The target is a phage integrase SAM-like domain-containing protein from Flavobacterium saccharophilum, and the sequence used may be a single domain of it.

Target sequence: MPSILKIYFYLKSEKVNRKDESPVYARLWHEQNSITIATGQYISKERWDFTDKLRTALRIGKEKELRKSLDNFELEIKNIFYGSFFRGHDFSLTKLKNEFIGKKNKERNHCSIDSANQY

The binder was a 92-residue minibinder with this starting sequence: SKSLQEVIDEILDEAANQVPDDEFEQFMDALQKVQKSGSIEDKKKLVKKFIAEFEKEAAANGSPSYKILVALLARLLAVLEEIEKEEKEKNQ

Computed backbone of the complex, before any changes:
């Protein structure tokens, strides 16, 4: 039976870009192992703290979109996790991370015409 | 009784909901080191070390969140001591 995958989003506020924003990271935790994945999303520490990690009622459209992006990140990770587990493949968090990153690189390199059927 | 992994999962969730992200990251890093260490004795030594480190931080800045982390680590230490006691009884 599959064990639980935990995903914790957190801000690395020591890393600041030119817009005074910091990267949001995901820490994936499964059994005795954890791994960190950059989400590619950025937000200021002030807004991250004020919105309680984008979990309050959000009033700013950009922050609503950012919350959706984190929700989609979590869904994609869990789909890979449960898909690999049920197929009986050797599992590791490193393999999961590599598969996720590989899918994102292919999506970025290809035209988004396929995403136009996103119903 | 709860397994070590179950206790670790519980205290991670509690910390995630109660402390700022920089403290939560420190806590996650500490717990991973505990999980990666081998013997129960090594795990206990690490937990005691991290308790002392977080107690120092709590005293230095008066932050209630570091006190929360200390309390969570104390729960983990108690479970490790229980596991160690049970193992010694079975081996003797």
């Amino acid at each position: 039976m599959p064990s639980i995958l935990k995903i914790y989003f957190y801000l690395k506020s020591e890393k600041v870009n030119r817009k005074d924003e910091s990267p949001v990271y995901a820490r994936l935790w499964h059994e005795q192992n954890s791994i960190t994945i950059a989400t590619g999303q950025y937000i200021s520490k002030e807004r991250w703290d004020f919105t309680d990690k984008l979990r309050t009622a959000l009033r700013i459209g950009k922050e609503k979109e950012l919350r959706k992006s984190l929700d989609n990140f979590e869904l994609e990770i869990k789909n890979i996790f449960y898909g690999s587990f049920f197929r009986g493949h050797d599992f590791s968090l490193t393999k999961l991370k590599n598969e996720f990153i590989g899918k994102k690189n292919k999506e970025r390199n290809h035209c988004s015409i396929d995403s136009a059927n996103q119903y | 009784s709860k397994s070590l992994q179950e206790v670790i999962d519980e205290i991670l969730d509690e910390a995630a909901n109660q402390v700022p992200d920089d403290e939560f990251e420190q806590f996650m890093d500490a717990l991973q080191k505990v999980q990666k260490s081998g013997s129960i004795e090594d795990k206990k030594k690490l937990v005691k070390k991290f308790i002392a480190e977080f107690e120092k931080e709590a005293a230095a800045n008066g932050s209630p969140s570091y006190k929360i982390l200390v309390a969570l680590l104390a729960r983990l230490l108690a479970v490790l001591e229980e596991i160690e006691k049970e193992e010694k009884e079975k081996n003797q």

The site lay mostly on the target's strands, which presented the aromatic Tyr8, Tyr10 and Trp29 alongside the basic Lys6 and Arg27. Loops supplied Lys12, Glu31, Gln32 and Lys53, and a helix supplied Trp48. The binder met this surface with its first two helices. All structures and binding effects here were computed, not measured, and may be mistaken. Each mutant was compared with its parent, the best design up to that point, and every mutation refers to the binder.

Gln18→Glu ranked about the same as the parent. Neither side chain at this first-helix position kept up contact with the target, which probably explains why the added charge mattered so little. Gln18 stayed.

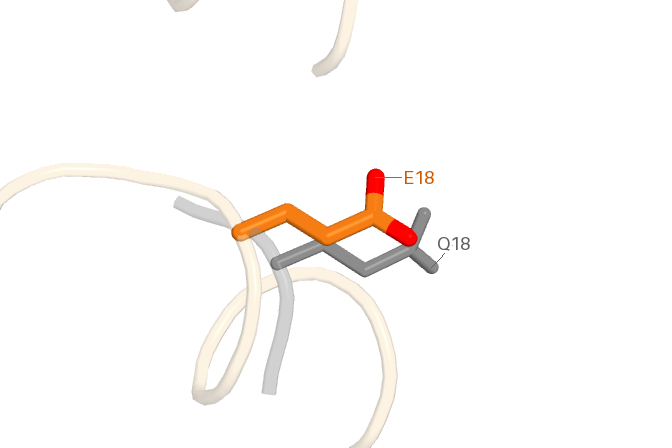
Gln18→Glu, with the old side chain in gray and the new in orange; target residues, blue in these close-ups, are too distant to appear here. Each close-up shows one of several predicted models, with close polar atoms joined by dashes; the discussion ignores those that don't recur across predictions.

Phe24→Ile scored far below the parent. In the second helix, Phe24 had rested against the target's Tyr8, and with isoleucine the complex could not be modelled reliably. Isoleucine is hydrophobic too, but it is shorter and branches near the backbone, so it may have lacked the ring's reach and flat face.

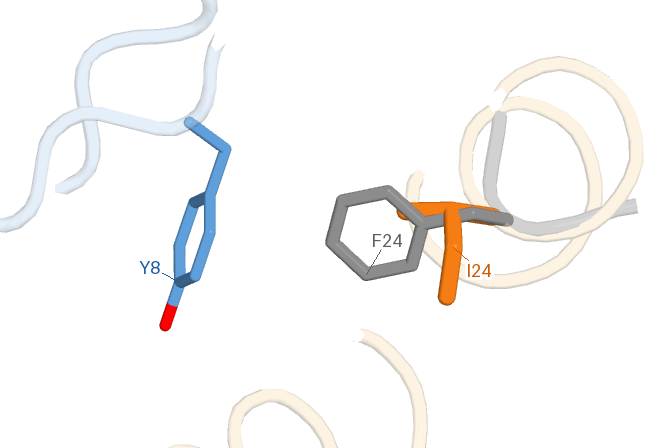
Phe24→Ile overlaid on the parent's pose, beside the target's Tyr8.

With Gln35→Arg, predicted binding was much weaker. Gln35, late in the second helix, had touched the target's Trp29 and Gln32 and hydrogen-bonded to Trp29 and the Glu31 backbone. The mutant had no dependable placement, perhaps because a long, positively charged side chain was hard to accommodate against this loop.

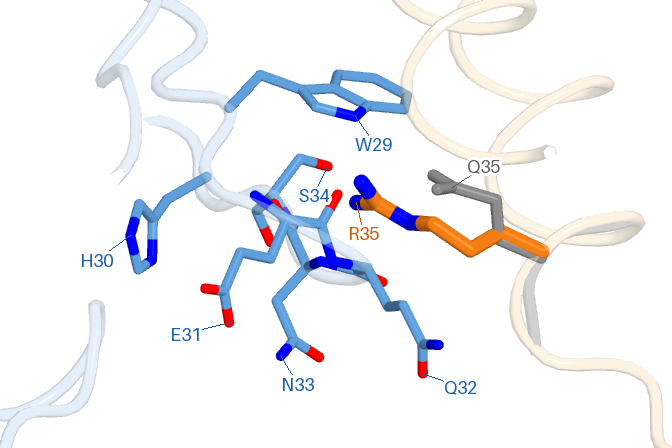
Gln35→Arg overlaid on the parent's pose, near the target's Trp29, Glu31 and Gln32.

Leu12→Ala sent computed binding sharply down. From the first helix, Leu12 had lain against both Tyr8 and Trp29 of the target. A methyl group probably left a gap between those rings, and the binder's position became uncertain.

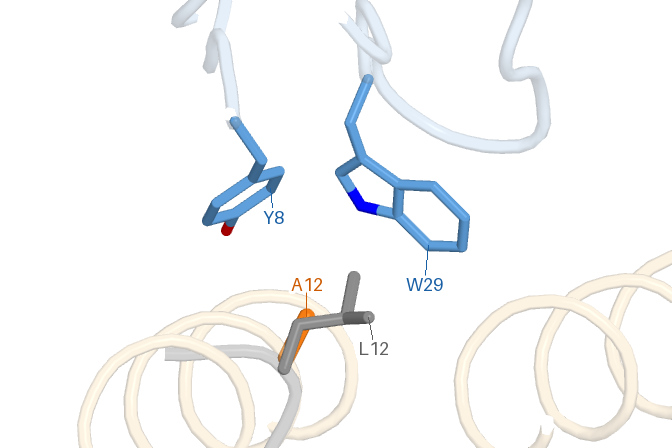
Leu12→Ala with the target's Tyr8 and Trp29.

Ala16→His ranked better and became the parent. Alanine in the first helix had touched the target's Tyr8 and made a backbone hydrogen bond to its Lys53. Histidine preserved both and added a hydrogen bond to the backbone of the target's Phe9. Its compact polar ring seemed well suited to reaching a strand's backbone while staying against the tyrosine.

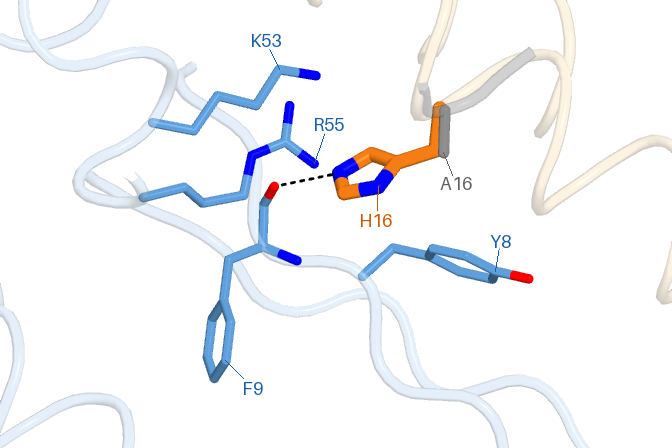
Ala16→His among the target's Tyr8, Phe9, Lys53 and Arg55.

Asp21→Asn scored below the parent. Early in the second helix, Asp21 had contacted the target's Tyr10, hydrogen-bonded to Trp48 and the Leu11 backbone, and formed a salt bridge with Lys53. Asparagine kept the hydrogen bonds but lost the salt bridge and shifted its packing from Tyr10 to Leu11 and Trp48. Elsewhere, the binder's Asp9 and Val19 gained contacts while Gln5 lost a hydrogen bond. Since the two side chains have nearly the same shape, the missing charge was the likeliest cause.

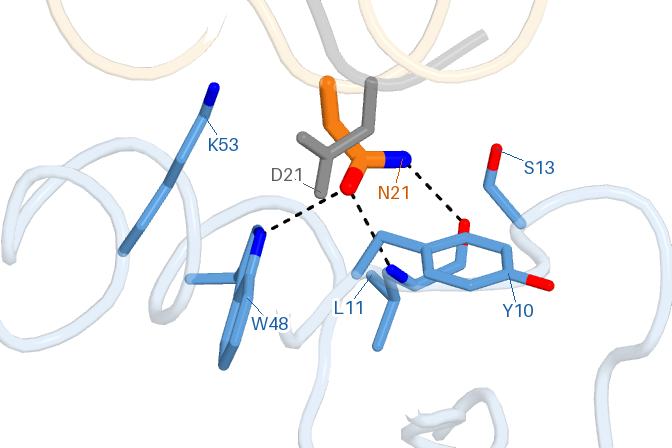
Asp21→Asn with the target's Tyr10, Leu11, Trp48 and Lys53.

His16→Trp + Met28→Gln ranked far worse, and no credible complex emerged. Tryptophan may have been too bulky for the place histidine held beside the target's Tyr8 and Phe9. Glutamine put a polar amide where the second helix's Met28 had lain across the target's Tyr10, Arg27 and Trp29. Either change could have been responsible.

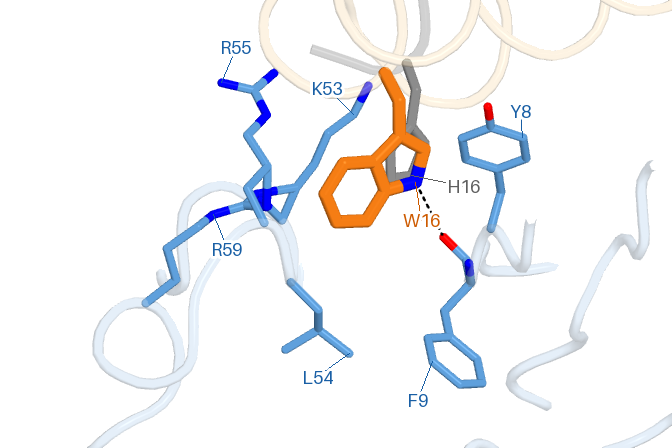
His16→Trp near the target's Tyr8, Phe9, Lys53 and Arg55.

For Asp13→Leu + Asp29→Glu, computed binding fell steeply. Asp13 in the first helix had paired with the target's Lys6 and hydrogen-bonded to Tyr8, while Asp29 in the second had paired with Arg27. Leucine can make neither kind of bond, whereas glutamate keeps the charge on a longer arm. That made Leu13 the more natural suspect, but the mutant's pose was unresolved and the mutations were not separated.

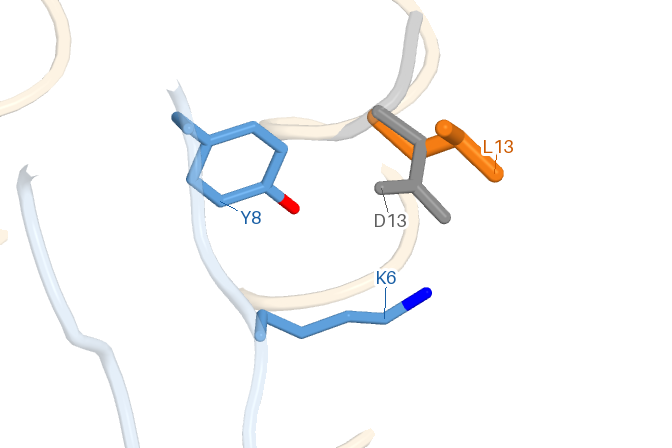
Asp13→Leu overlaid on the parent's pose, with the target's Lys6 and Tyr8.

Leu12→Phe scored well below the parent. Phenylalanine still touched the target's Tyr8 and Trp29, but the binder's Met28 came away from Trp29 and its Gln35 from the target's Gln32. The larger ring may have crowded neighboring side chains. Together with the alanine result, this suggested a space closely matched to leucine.

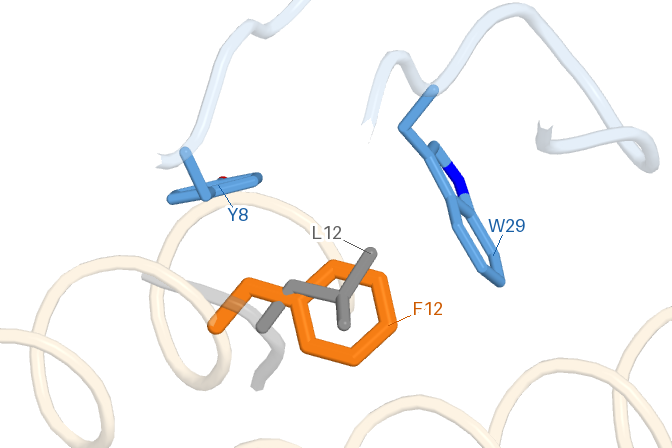
Leu12→Phe with the target's Tyr8 and Trp29.

Predicted binding for Asp21→Ile was far weaker. Isoleucine offered nothing to replace the aspartate's bonds to the target's Leu11, Trp48 and Lys53, and the binder found no convincing position. The drop exceeded that with asparagine, suggesting that the hydrogen bonds mattered as well as the charge.

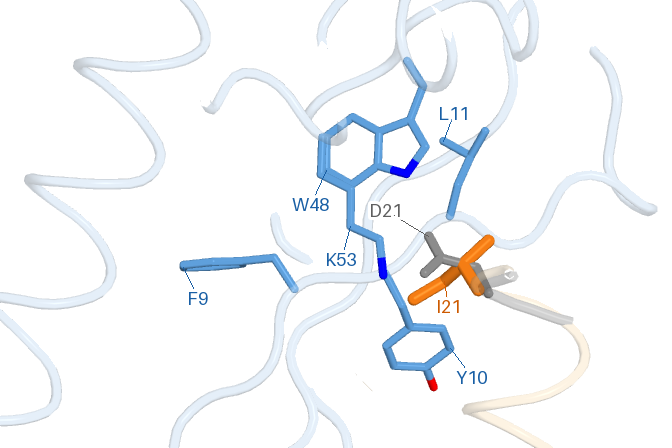
Asp21→Ile overlaid on the parent's pose, near the target's Tyr10, Leu11, Trp48 and Lys53.

Leu12→Tyr ranked much worse. Like phenylalanine, tyrosine stayed against the target's Tyr8 and Trp29 while the binder's Met28 lost touch with Trp29. Its hydroxyl found no hydrogen bond on the target, and excess bulk was again a plausible explanation.

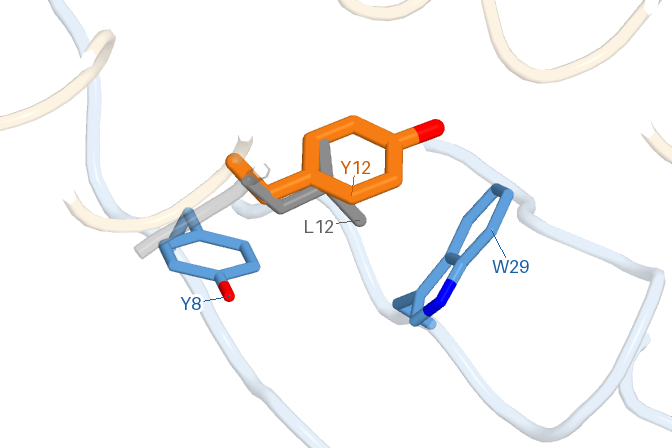
Leu12→Tyr with the target's Tyr8 and Trp29.

Glu6→Ala + Leu12→Tyr came in far below the parent. Position 6 in the first helix had no lasting target contact before or after, and Met28 again parted from the target's Trp29. The tyrosine had caused a similar drop alone, so it probably accounted for this one.

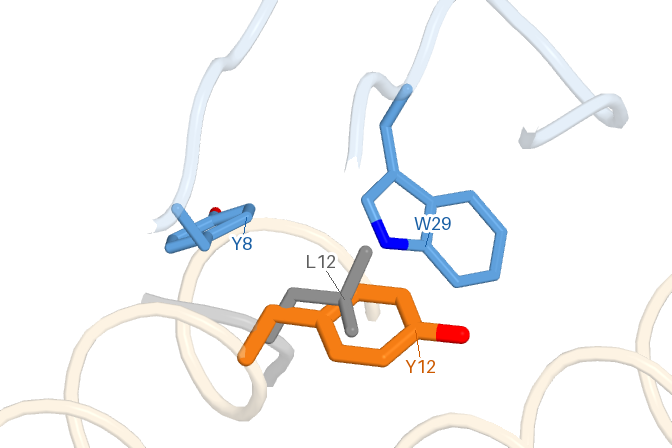
Leu12→Tyr in the double mutant, with the target's Tyr8 and Trp29.

Computed binding went down a long way with Ile8→Val + Phe24→Met. Position 8 in the first helix only grazed the target's Trp29 with either residue, but Met24 failed to maintain the phenylalanine's contact with Tyr8. The binder's Gln35 also lost its packing against Trp29, while Asp9 gained contact with the target's Lys6. The result fitted a need for a ring at 24, although the valine could have contributed.

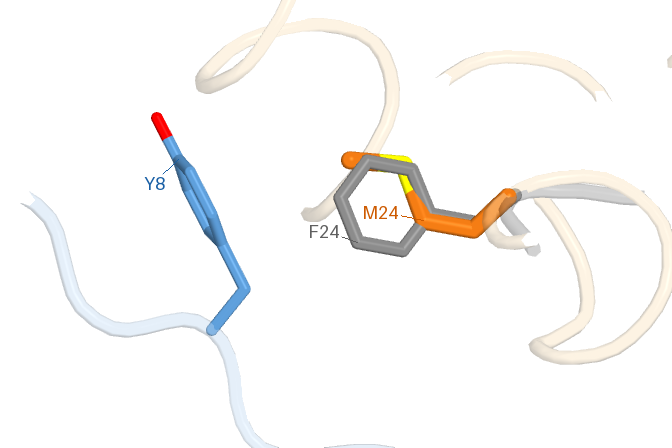
Phe24→Met beside the target's Tyr8.

Gln35→Met strengthened predicted binding and was carried forward with His16. Methionine stayed against the target's Gln32 but gave up the glutamine's interactions with Trp29 and the Glu31 backbone. The contacts therefore did not explain the gain. Methionine's good helix propensity, or the lower cost of shielding it from water, may have helped.

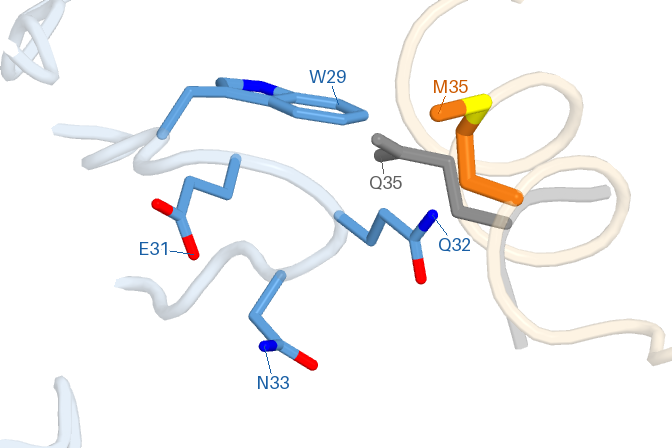
Gln35→Met near the target's Trp29, Glu31, Gln32 and Asn33.

Leu12→Asp + Val19→Thr ranked far worse and yielded no trustworthy pose. Val19, in the loop between the first two helices, had only brushed the target's Lys53. Aspartate put a short, charged group where leucine had met Tyr8 and Trp29. Given the other results at 12, it was the more probable cause, though neither mutation was tested alone.

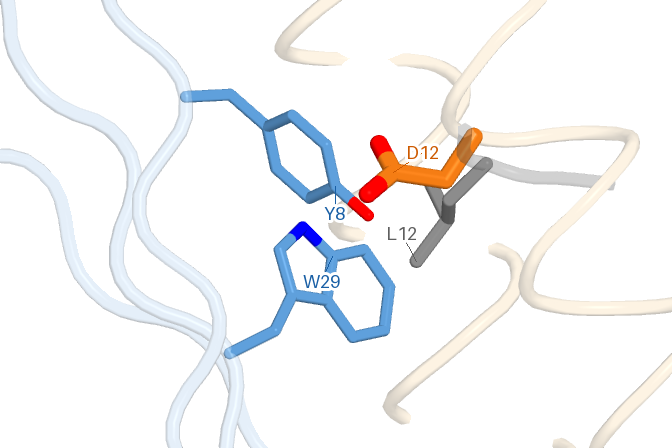
Leu12→Asp overlaid on the parent's pose, with the target's Tyr8 and Trp29.

Gln5→Lys + Met35→Asn left computed binding essentially unchanged, and the parent stood. Near the start of the first helix, Lys5 remained against the target's Glu31 but lost the glutamine's hydrogen bond to its backbone and formed no salt bridge. Asn35 kept contact with the target's Gln32 and added a bond to its backbone, while the binder's Lys36 lost its bond to Asn33. These effects may have cancelled, and position 35 evidently did not have to be hydrophobic.

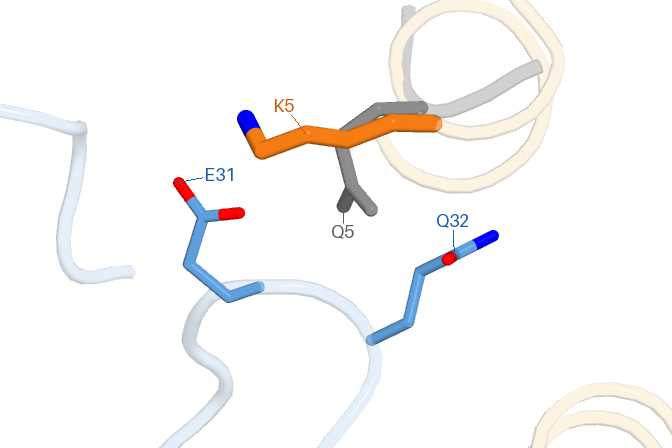
Gln5→Lys with the target's Glu31 and Gln32.

Asp9→Glu + Gln32→His scored above the parent, and both mutations were kept. In the first helix, Asp9 had hardly reached the target's Lys6 and Tyr8, whereas the longer glutamate settled against Lys6, without a salt bridge. In the second helix, the binder's Gln32 had hydrogen-bonded to the target's Arg27 and Ser34. Histidine gave up the bonds to Arg27 and the Ser34 backbone, but still hydrogen-bonded to Ser34 and now also lay against it. Closer packing at either position could have produced the gain.

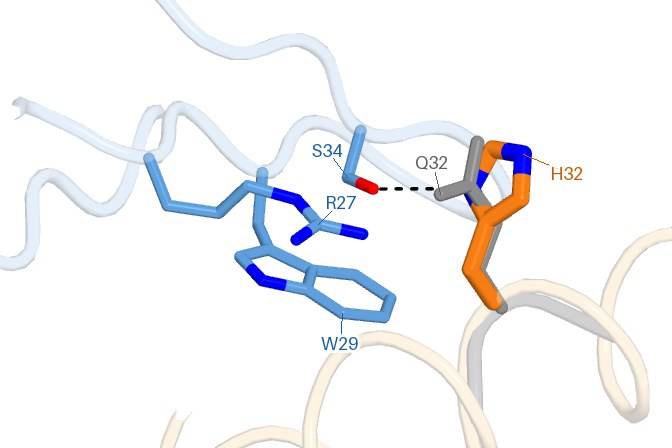
Gln32→His with the target's Arg27, Trp29 and Ser34.

Asp13→Glu + Asp21→Phe weakened predicted binding greatly, leaving the binder's placement in doubt. Glutamate retained the charge facing the target's Lys6, though its length may have disturbed the bond to Tyr8. Phenylalanine removed the polar group serving Leu11, Trp48 and Lys53. The earlier results at 21 pointed toward the phenylalanine without clearing the glutamate.

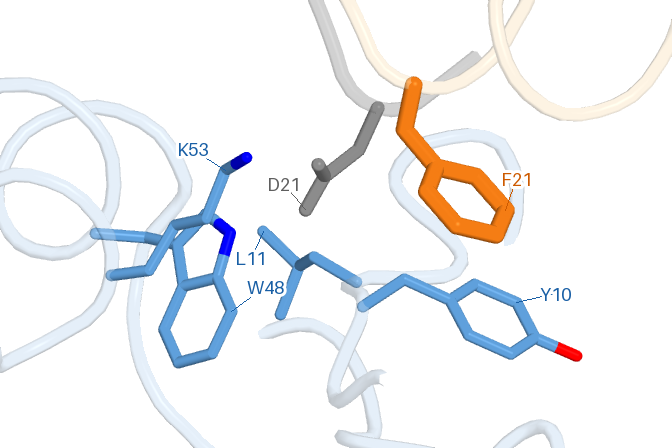
Asp21→Phe among the target's Tyr10, Leu11, Trp48 and Lys53.

Ile8→Leu + Glu55→Lys ranked level with the parent and was not kept. Ile8 by now rested on the target's Trp29, and leucine extended that contact to the target's Gln32. Position 55, in the third helix, stayed clear of the target with either charge. The binder's Glu9 and Lys36 lost their contacts with Lys6 and Asn33, possibly offsetting the extra packing.

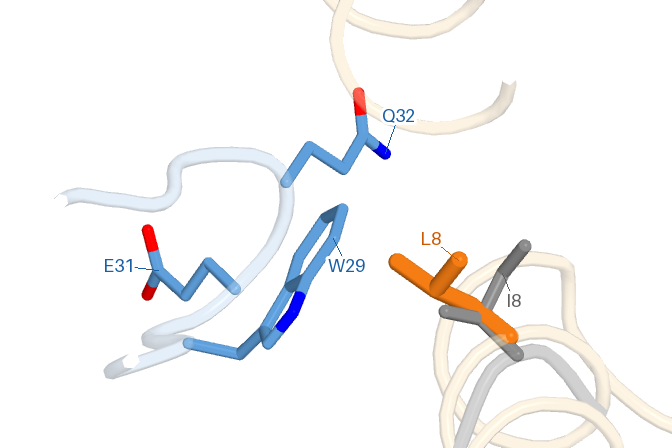
Ile8→Leu with the target's Trp29, Glu31 and Gln32.

The best design overall carried Asp9→Glu + Ala16→His + Gln32→His + Gln35→Met. It ranked far better than the starting design, and its interface was predicted with confidence.

Final sequence: SKSLQEVIEEILDEAHNQVPDDEFEQFMDALHKVMKSGSIEDKKKLVKKFIAEFEKEAAANGSPSYKILVALLARLLAVLEEIEKEEKEKNQ

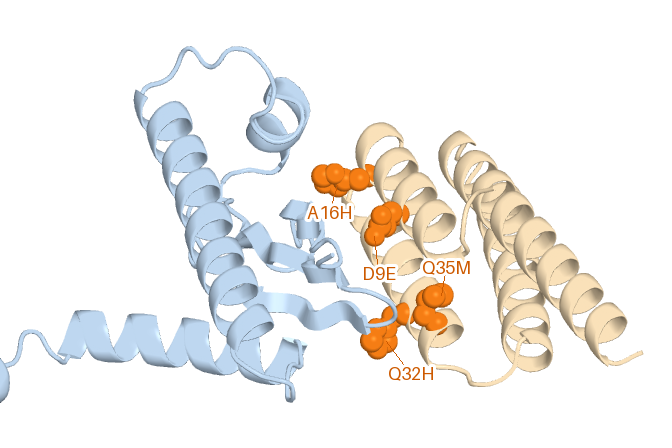
The final complex, with the target in pale blue, the binder in pale orange and the side chains changed from the start as orange spheres.

The predictions favored a closely fitted hydrophobic center flanked by acidic side chains. Against the target's Tyr8 and Trp29, binder position 12 did best as leucine, and smaller, aromatic or charged replacements all appeared in much poorer designs. Position 24 favored phenylalanine against Tyr8. Position 21 favored aspartate, whose small carboxylate served the target's Leu11 backbone, Trp48 and Lys53 together, and it suffered most with a hydrophobic replacement. The binder's Asp13, Met28 and Asp29, facing the target's Lys6, Tyr10 and Arg27 respectively, looked worth keeping, though they were changed only alongside other mutations.

Around that center, the predictions favored histidine at 16 to reach the target's Phe9 backbone, an uncharged residue such as methionine at 35, and Glu9 with His32 as a pair. Positions 18 and 55, away from the target, tolerated changes of charge. The main things to avoid were resizing Leu12, removing the ring at 24, neutralizing Asp21 and placing arginine at 35.